Mutating a nanobody against the archaeal protein Alba

The target is Alba, a DNA/RNA-binding protein from Archaea.

Target sequence: MSAQPSSIYIGKKPLLNYVLAAMINFNSGVDTVILKARGNMIGKAVDVARMVIERMLNTVKIEDIKIDSEFIEQEGGGKRRVSTIEITLKHELA

Starting nanobody, numbered sequentially along the chain: QVQLVESGGGLVQAGGSLRLSCAASGFTFSVWRMEWYRQAPGKEREGLAFISSDGHGTRYADSVKGRFTISRDNAKNTVYLQMNSLKPEDTAVYYCNVKVFGPEFTSKDYWGQGTQVTVSA

All structures and effects on binding described here are computed predictions, not laboratory measurements.

The first candidate is F105->L in CDR3. The starting nanobody has no reliable placement on Alba, so F105 has no contacts to describe. In the F105->L variant, the predicted interaction is strengthened, and this becomes the running best. L105 rests against target L16 and L20, and its backbone hydrogen bonds to target R55. Leucine probably fits this hydrophobic helical surface better than a rigid aromatic ring does.

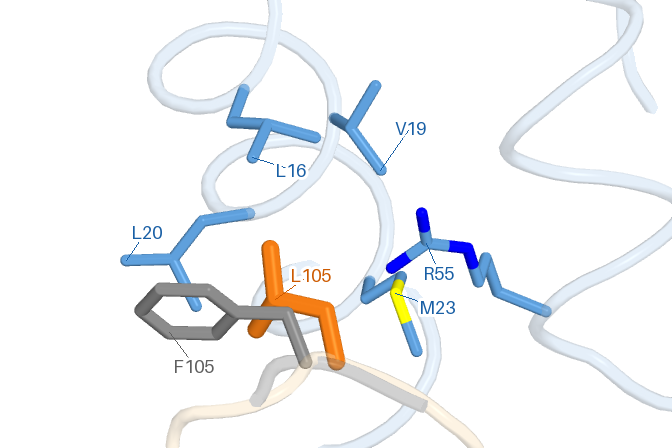
F105->L beside target L16, V19, L20, M23 and R55, with the old side chain in gray, the new one in orange and target residues in blue. These views use one predicted model apiece and draw its polar contacts as dashes; some don't hold up in repeat predictions, and the text doesn't count them.

Next comes T106->I, at a CDR3 threonine that only grazes target R55. Predicted binding after this mutation is about the same, so it is not kept. Isoleucine does pack against R55, but the closer contact apparently adds little.

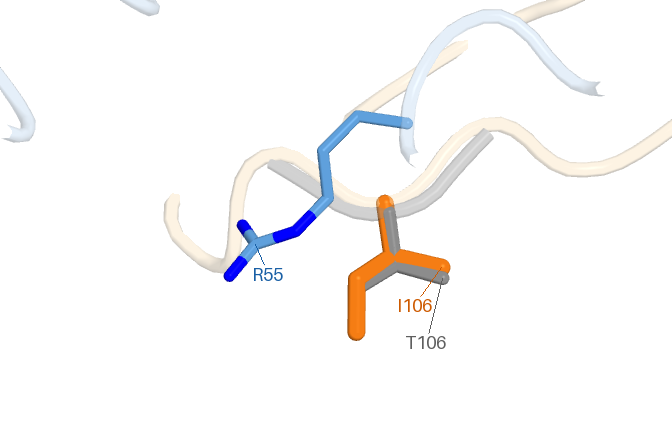
T106->I beside target R55.

The third candidate pairs T106->I with E104->S, also in CDR3, where E104 hydrogen bonds to target R55 through its backbone. This variant is expected to associate with Alba about as readily as the running best, which stays. S104 keeps the hydrogen bond and I106 just brushes R55. A backbone bond needs no particular side chain, which may explain the tolerance.

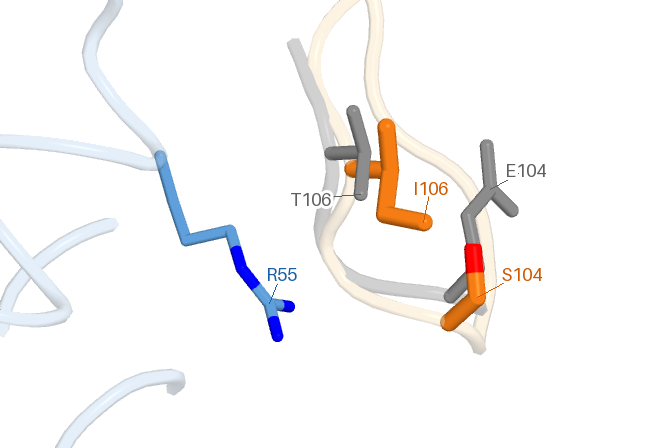
E104->S and T106->I beside target R55.

Now take S53->G in CDR2 with S107->L in CDR3. S53 lightly touches target N27 and S28, while S107 hydrogen bonds to the backbone of target R55 through both its backbone and its side chain, and packs against target L57. The modelled bond with the target is weaker than in the running best, and no dependable pose emerges. Losing the hydroxyl at 107 could matter, but this pair cannot separate the two mutations.

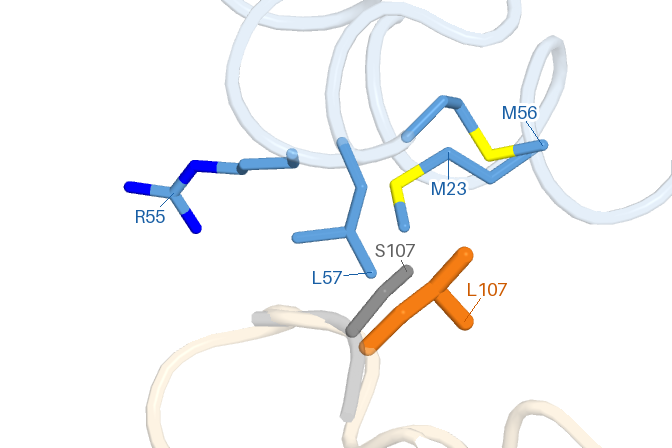
S107->L among target M23, R55, M56 and L57.

Another candidate combines S52->I in CDR2 with S107->E. S52 skims target S28 and G29, and S107 holds the backbone of target R55. In the computational screen, the pair is predicted to weaken binding greatly, leaving the nanobody's position uncertain. A charge beside the hydrophobic target L57 may be costly, though neither mutation is tested alone.

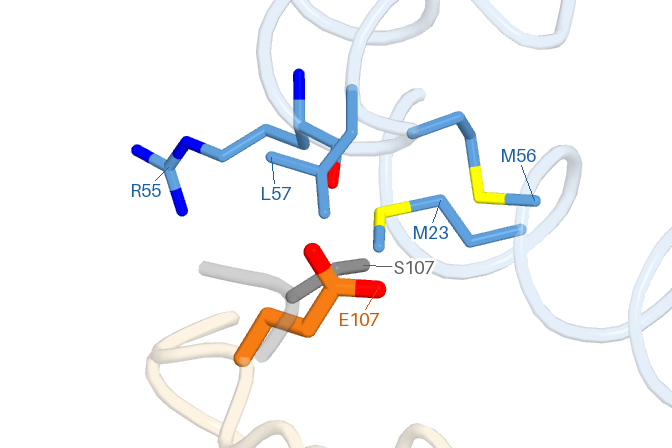
S107->E among target M23, R55, M56 and L57.

E104->S is then paired with D109->S in CDR3. E104 has its backbone bond to target R55, and D109 lies against target L57. The predicted interaction is roughly preserved, and neither mutation is kept. The backbone bond survives, S109 only brushes L57, and binder E35 loses a hydrogen bond to target H91. Neither acidic side chain seems essential in this pose.

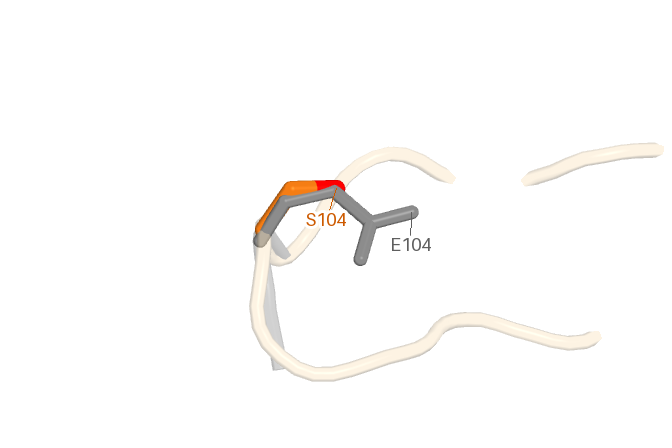
E104->S, with no target residue close enough to be drawn.

S52->R and S53->Q change two CDR2 serines that sit lightly against target N27, S28 and G29. Computed binding after these mutations is far weaker, with no credible placement. Two long side chains may be hard to accommodate at the end of this target helix.

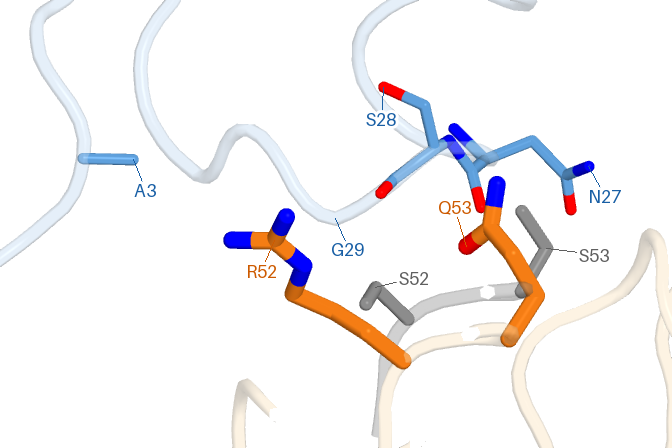
S52->R and S53->Q near target A3, N27, S28 and G29.

S107->L is next tried alone, replacing the serine that bonds to target R55 and touches target L57. The variant is expected to associate less readily than the running best, and its pose is unresolved. In this background, leucine apparently cannot make up for the serine's hydrogen bonding. That could also account for the earlier result with S53->G.

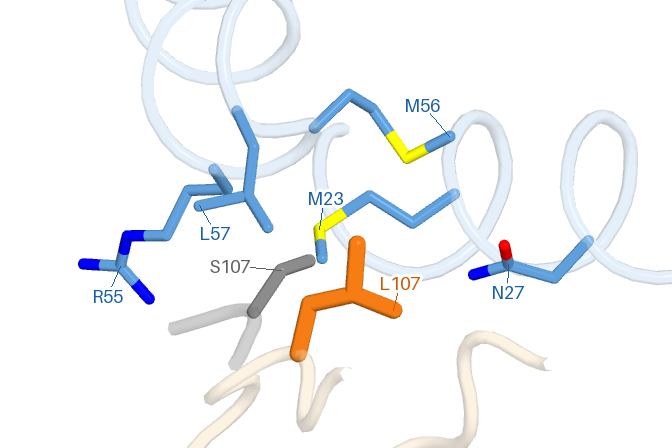
S107->L among target M23, N27, R55, M56 and L57.

The following candidate joins S52->I, at the serine skimming target S28 and G29, with D109->L, at the aspartate against target L57. The modelled bond is about as strong as in the running best, which stands. I52 packs against S28, L109 hardly reaches L57, and binder K99 gains packing with target M56 and a hydrogen bond to target T59. Binder E35 and R59 lose their hydrogen bonds to target H91, so gains and losses may cancel.

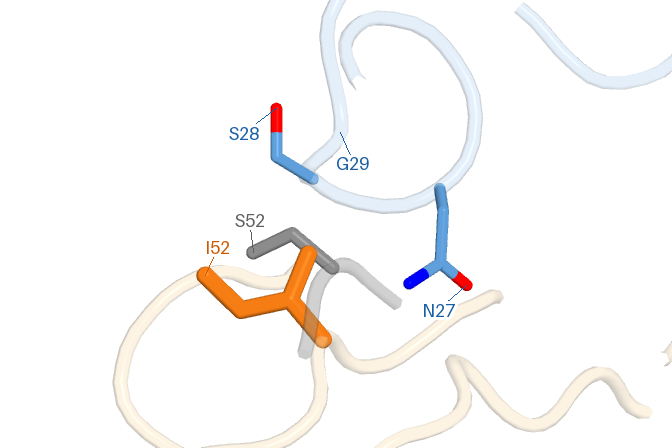
S52->I near target N27, S28 and G29.

A49->R in the framework comes with K108->Y in CDR3. The old residues make only glancing contact, with target L93 and L57 respectively. The screen predicts weaker binding and gives no trustworthy pose. Such faint contacts do not explain the loss.

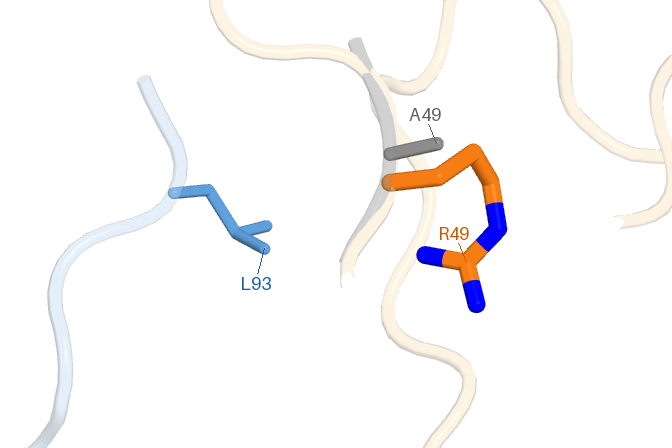
A49->R beside target L93.

S52->F and L105->Y put aromatic rings in place of the serine near target S28 and G29 and the leucine on target L16 and L20. The predicted interaction is greatly weakened, and the complex is no longer well defined. Tyrosine may fit poorly at 105, as phenylalanine seemed to, though F52 could contribute.

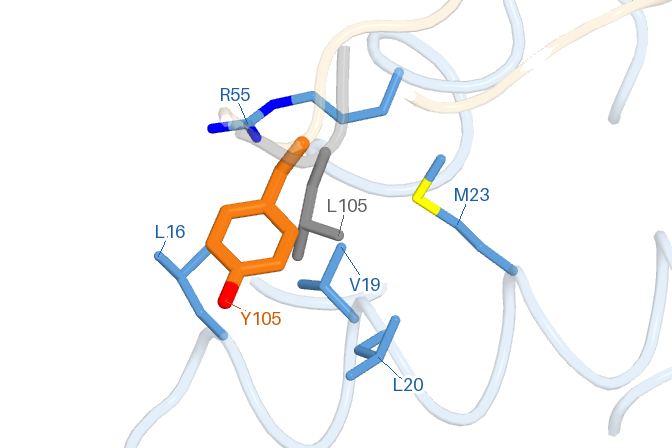
L105->Y, laid onto the earlier design's pose, with target L16, V19, L20, M23 and R55.

L105->G with S107->L changes both the residue on target L16 and L20 and the serine bonded to target R55. Predicted binding afterward is far weaker, without a settled pose. The drop exceeds that for S107->L alone, suggesting that the side chain of L105 is an anchor.

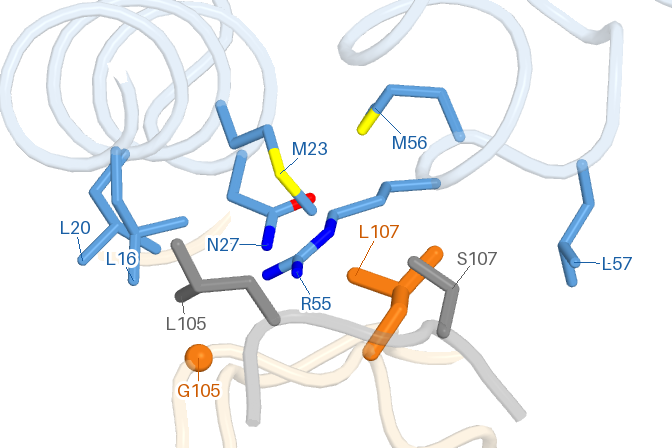
L105->G and S107->L with target L16, L20, M23, R55, M56 and L57.

L105->T and S107->N place polar residues at those same two contact points. This variant is expected to associate much less readily than the running best, and it cannot be placed reliably. Threonine probably covers the target's leucines poorly, but its effect is not separable from that of the asparagine.

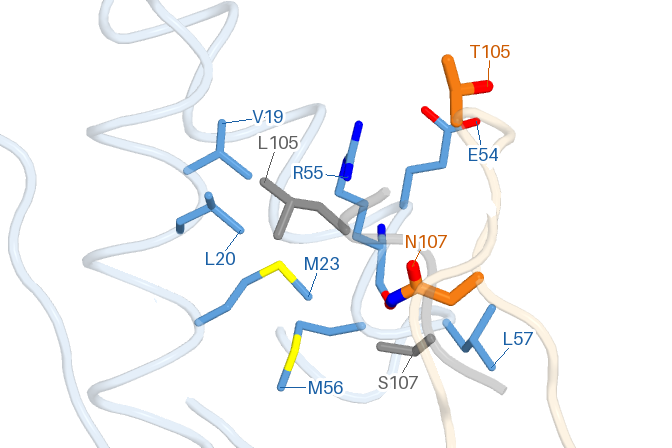
L105->T and S107->N with target V19, L20, M23, R55, M56 and L57.

S52->Q alone lengthens the residue bordering target S28 and G29. The modelled bond is weaker than in the running best, with no clear pose. Isoleucine was tolerated here alongside D109->L, so glutamine's reach or polarity may matter more than added bulk as such.

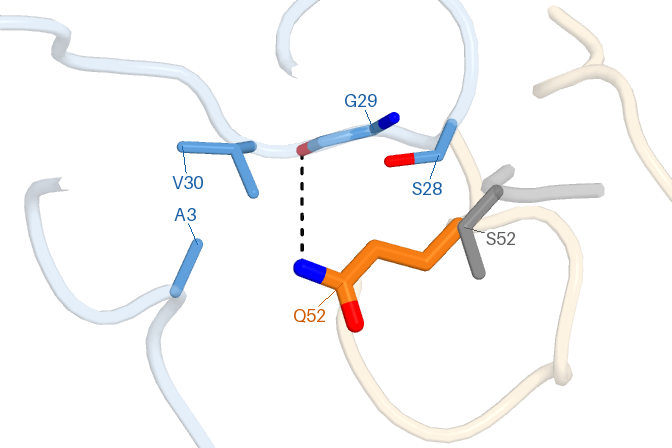
S52->Q near target A3, S28, G29 and V30.

F29->G in CDR1 is now combined with S107->L. F29 has no consistent target contact, while S107 bonds to target R55 and touches target L57. The screen predicts stronger binding, and both mutations join F105->L in the running best. L107 nestles among target M23, R55, M56 and L57. Binder W32 gains packing with target M23 and M56 and a backbone hydrogen bond to target N27. Meanwhile binder R33 and E35 lose hydrogen bonds to target F26 and H91 respectively, and binder F50 leaves target G29.

Since S107->L alone was unfavorable, F29->G makes the difference in this pair, although G29 has no steady contact either. Perhaps glycine lets CDR1 rearrange so that W32 and L107 can settle together.

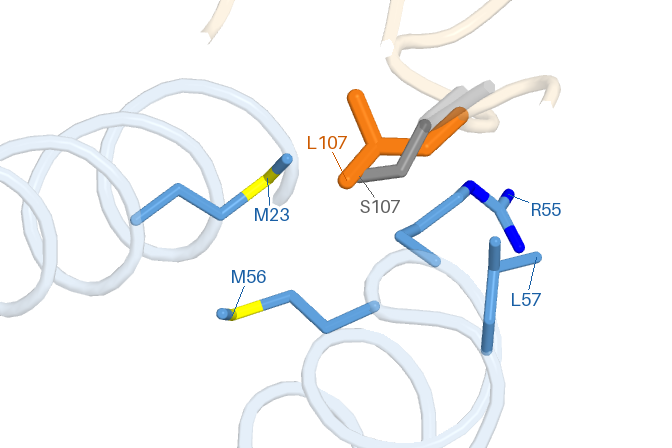
S107->L among target M23, R55, M56 and L57.

From this design, L105->G and L107->G replace one leucine lying on target L16, V19, L20 and M23 and another on target M23, R55, M56 and L57. The predicted interaction is greatly weakened, and no convincing pose remains. Together these side chains likely form the hydrophobic center of the interface.

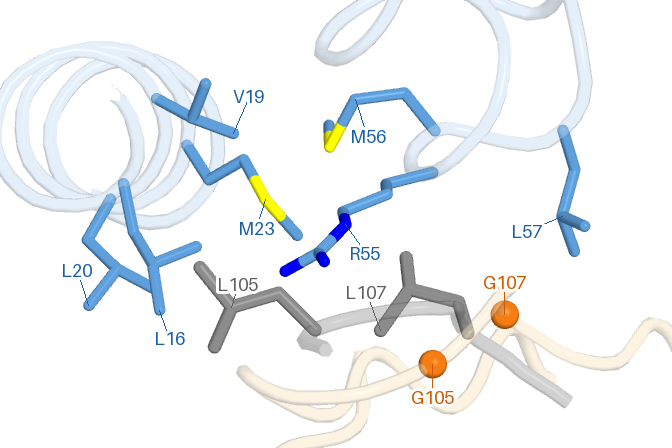
L105->G and L107->G with target L16, V19, L20, M23, R55, M56 and L57.

T106->I returns in the new background, where T106 still only grazes target R55. Computed binding after the mutation is weaker. I106 packs against R55, but binder L105 loses contact with target L16, so the larger residue may shift its neighbor out of place.

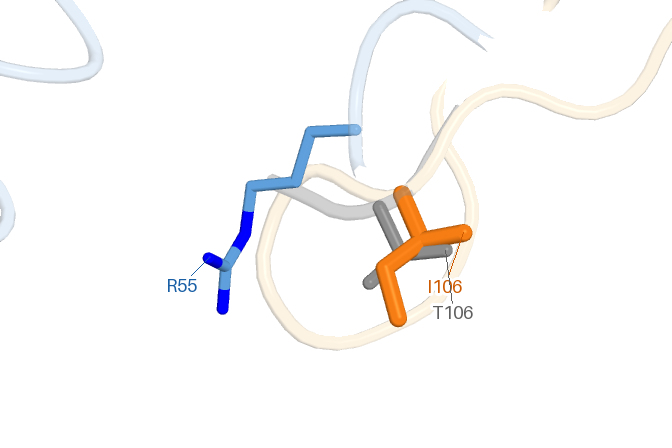
T106->I beside target R55.

K99->L and E104->S both lie in CDR3. K99 brushes target L57, while E104 now packs against target L16 and makes a salt bridge as well as its backbone bond with target R55. The variant is expected to associate far less readily than the running best, and its placement is uncertain. Losing the salt bridge could explain why a previously tolerated serine fares differently here, but K99->L may equally be responsible.

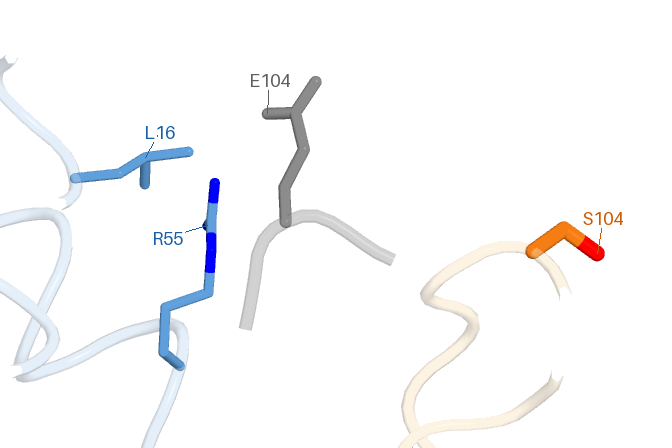
E104->S, laid onto the earlier design's pose, with target L16 and R55.

S53->G in CDR2 is paired with F101->L in CDR3. S53 now has no steady target contact, and F101 rests on target M23. The modelled bond is stronger than in the running best, so both are kept. G53 lightly touches target N27, and L101 only skims M23. Binder W32 gives up target M56 but gains packing with target I24 and another hydrogen bond to N27. The smaller residues may let W32 seat better, though neither can be credited alone.

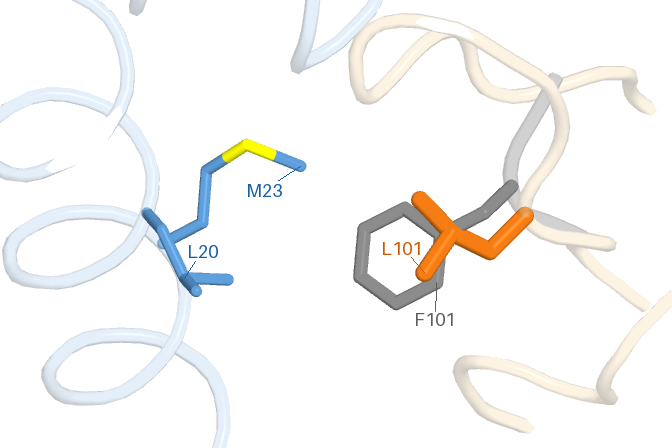
F101->L near target L20 and M23.

That candidate is the best overall, carrying F29->G, S53->G, F101->L, F105->L and S107->L. It is predicted to bind far better than the start, with moderate confidence in the modelled interface.

Final sequence: QVQLVESGGGLVQAGGSLRLSCAASGFTGSVWRMEWYRQAPGKEREGLAFISGDGHGTRYADSVKGRFTISRDNAKNTVYLQMNSLKPEDTAVYYCNVKVLGPELTLKDYWGQGTQVTVSA

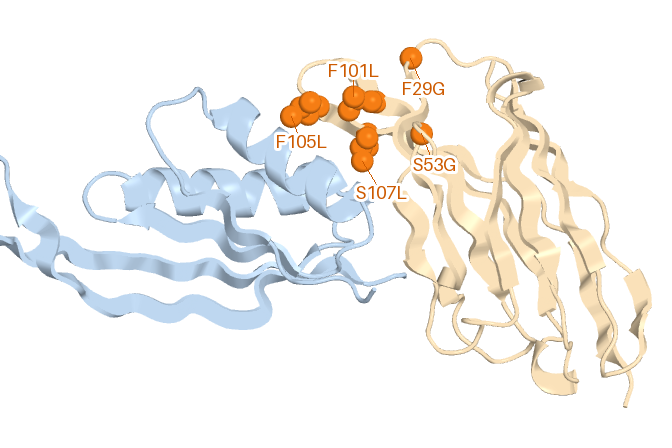
The whole final complex, with Alba in pale blue, the nanobody in pale orange and side chains that differ from the start as orange spheres.

Against Alba, the predictions favor leucine at binder position 105, covering target L16, V19, L20 and M23. They favor a second leucine at 107, on target M23, M56 and L57, provided glycine at binder position 29 comes with it. Binder W32 adds an aromatic side chain that packs on target M23 and I24 and hydrogen bonds to target N27. Beside this center, binder R33 and R59 hydrogen bond to target H91, and binder F50 lies against target N27, H91 and L93. Binder E104 and T106 meet target R55, while binder K99 and D109 flank target L57.

The predictions also favor the smaller residues at 53 and 101 as a pair, and keeping T106 and the K99 and E104 pair. They argue against glutamine at 52 and, on evidence mostly from combined mutations, against arginine or phenylalanine there, aromatic or small residues at 105, and glutamate, asparagine or glycine at 107. A mutation's predicted effect can change once the loops around it change, so each is best judged in the design that will carry it.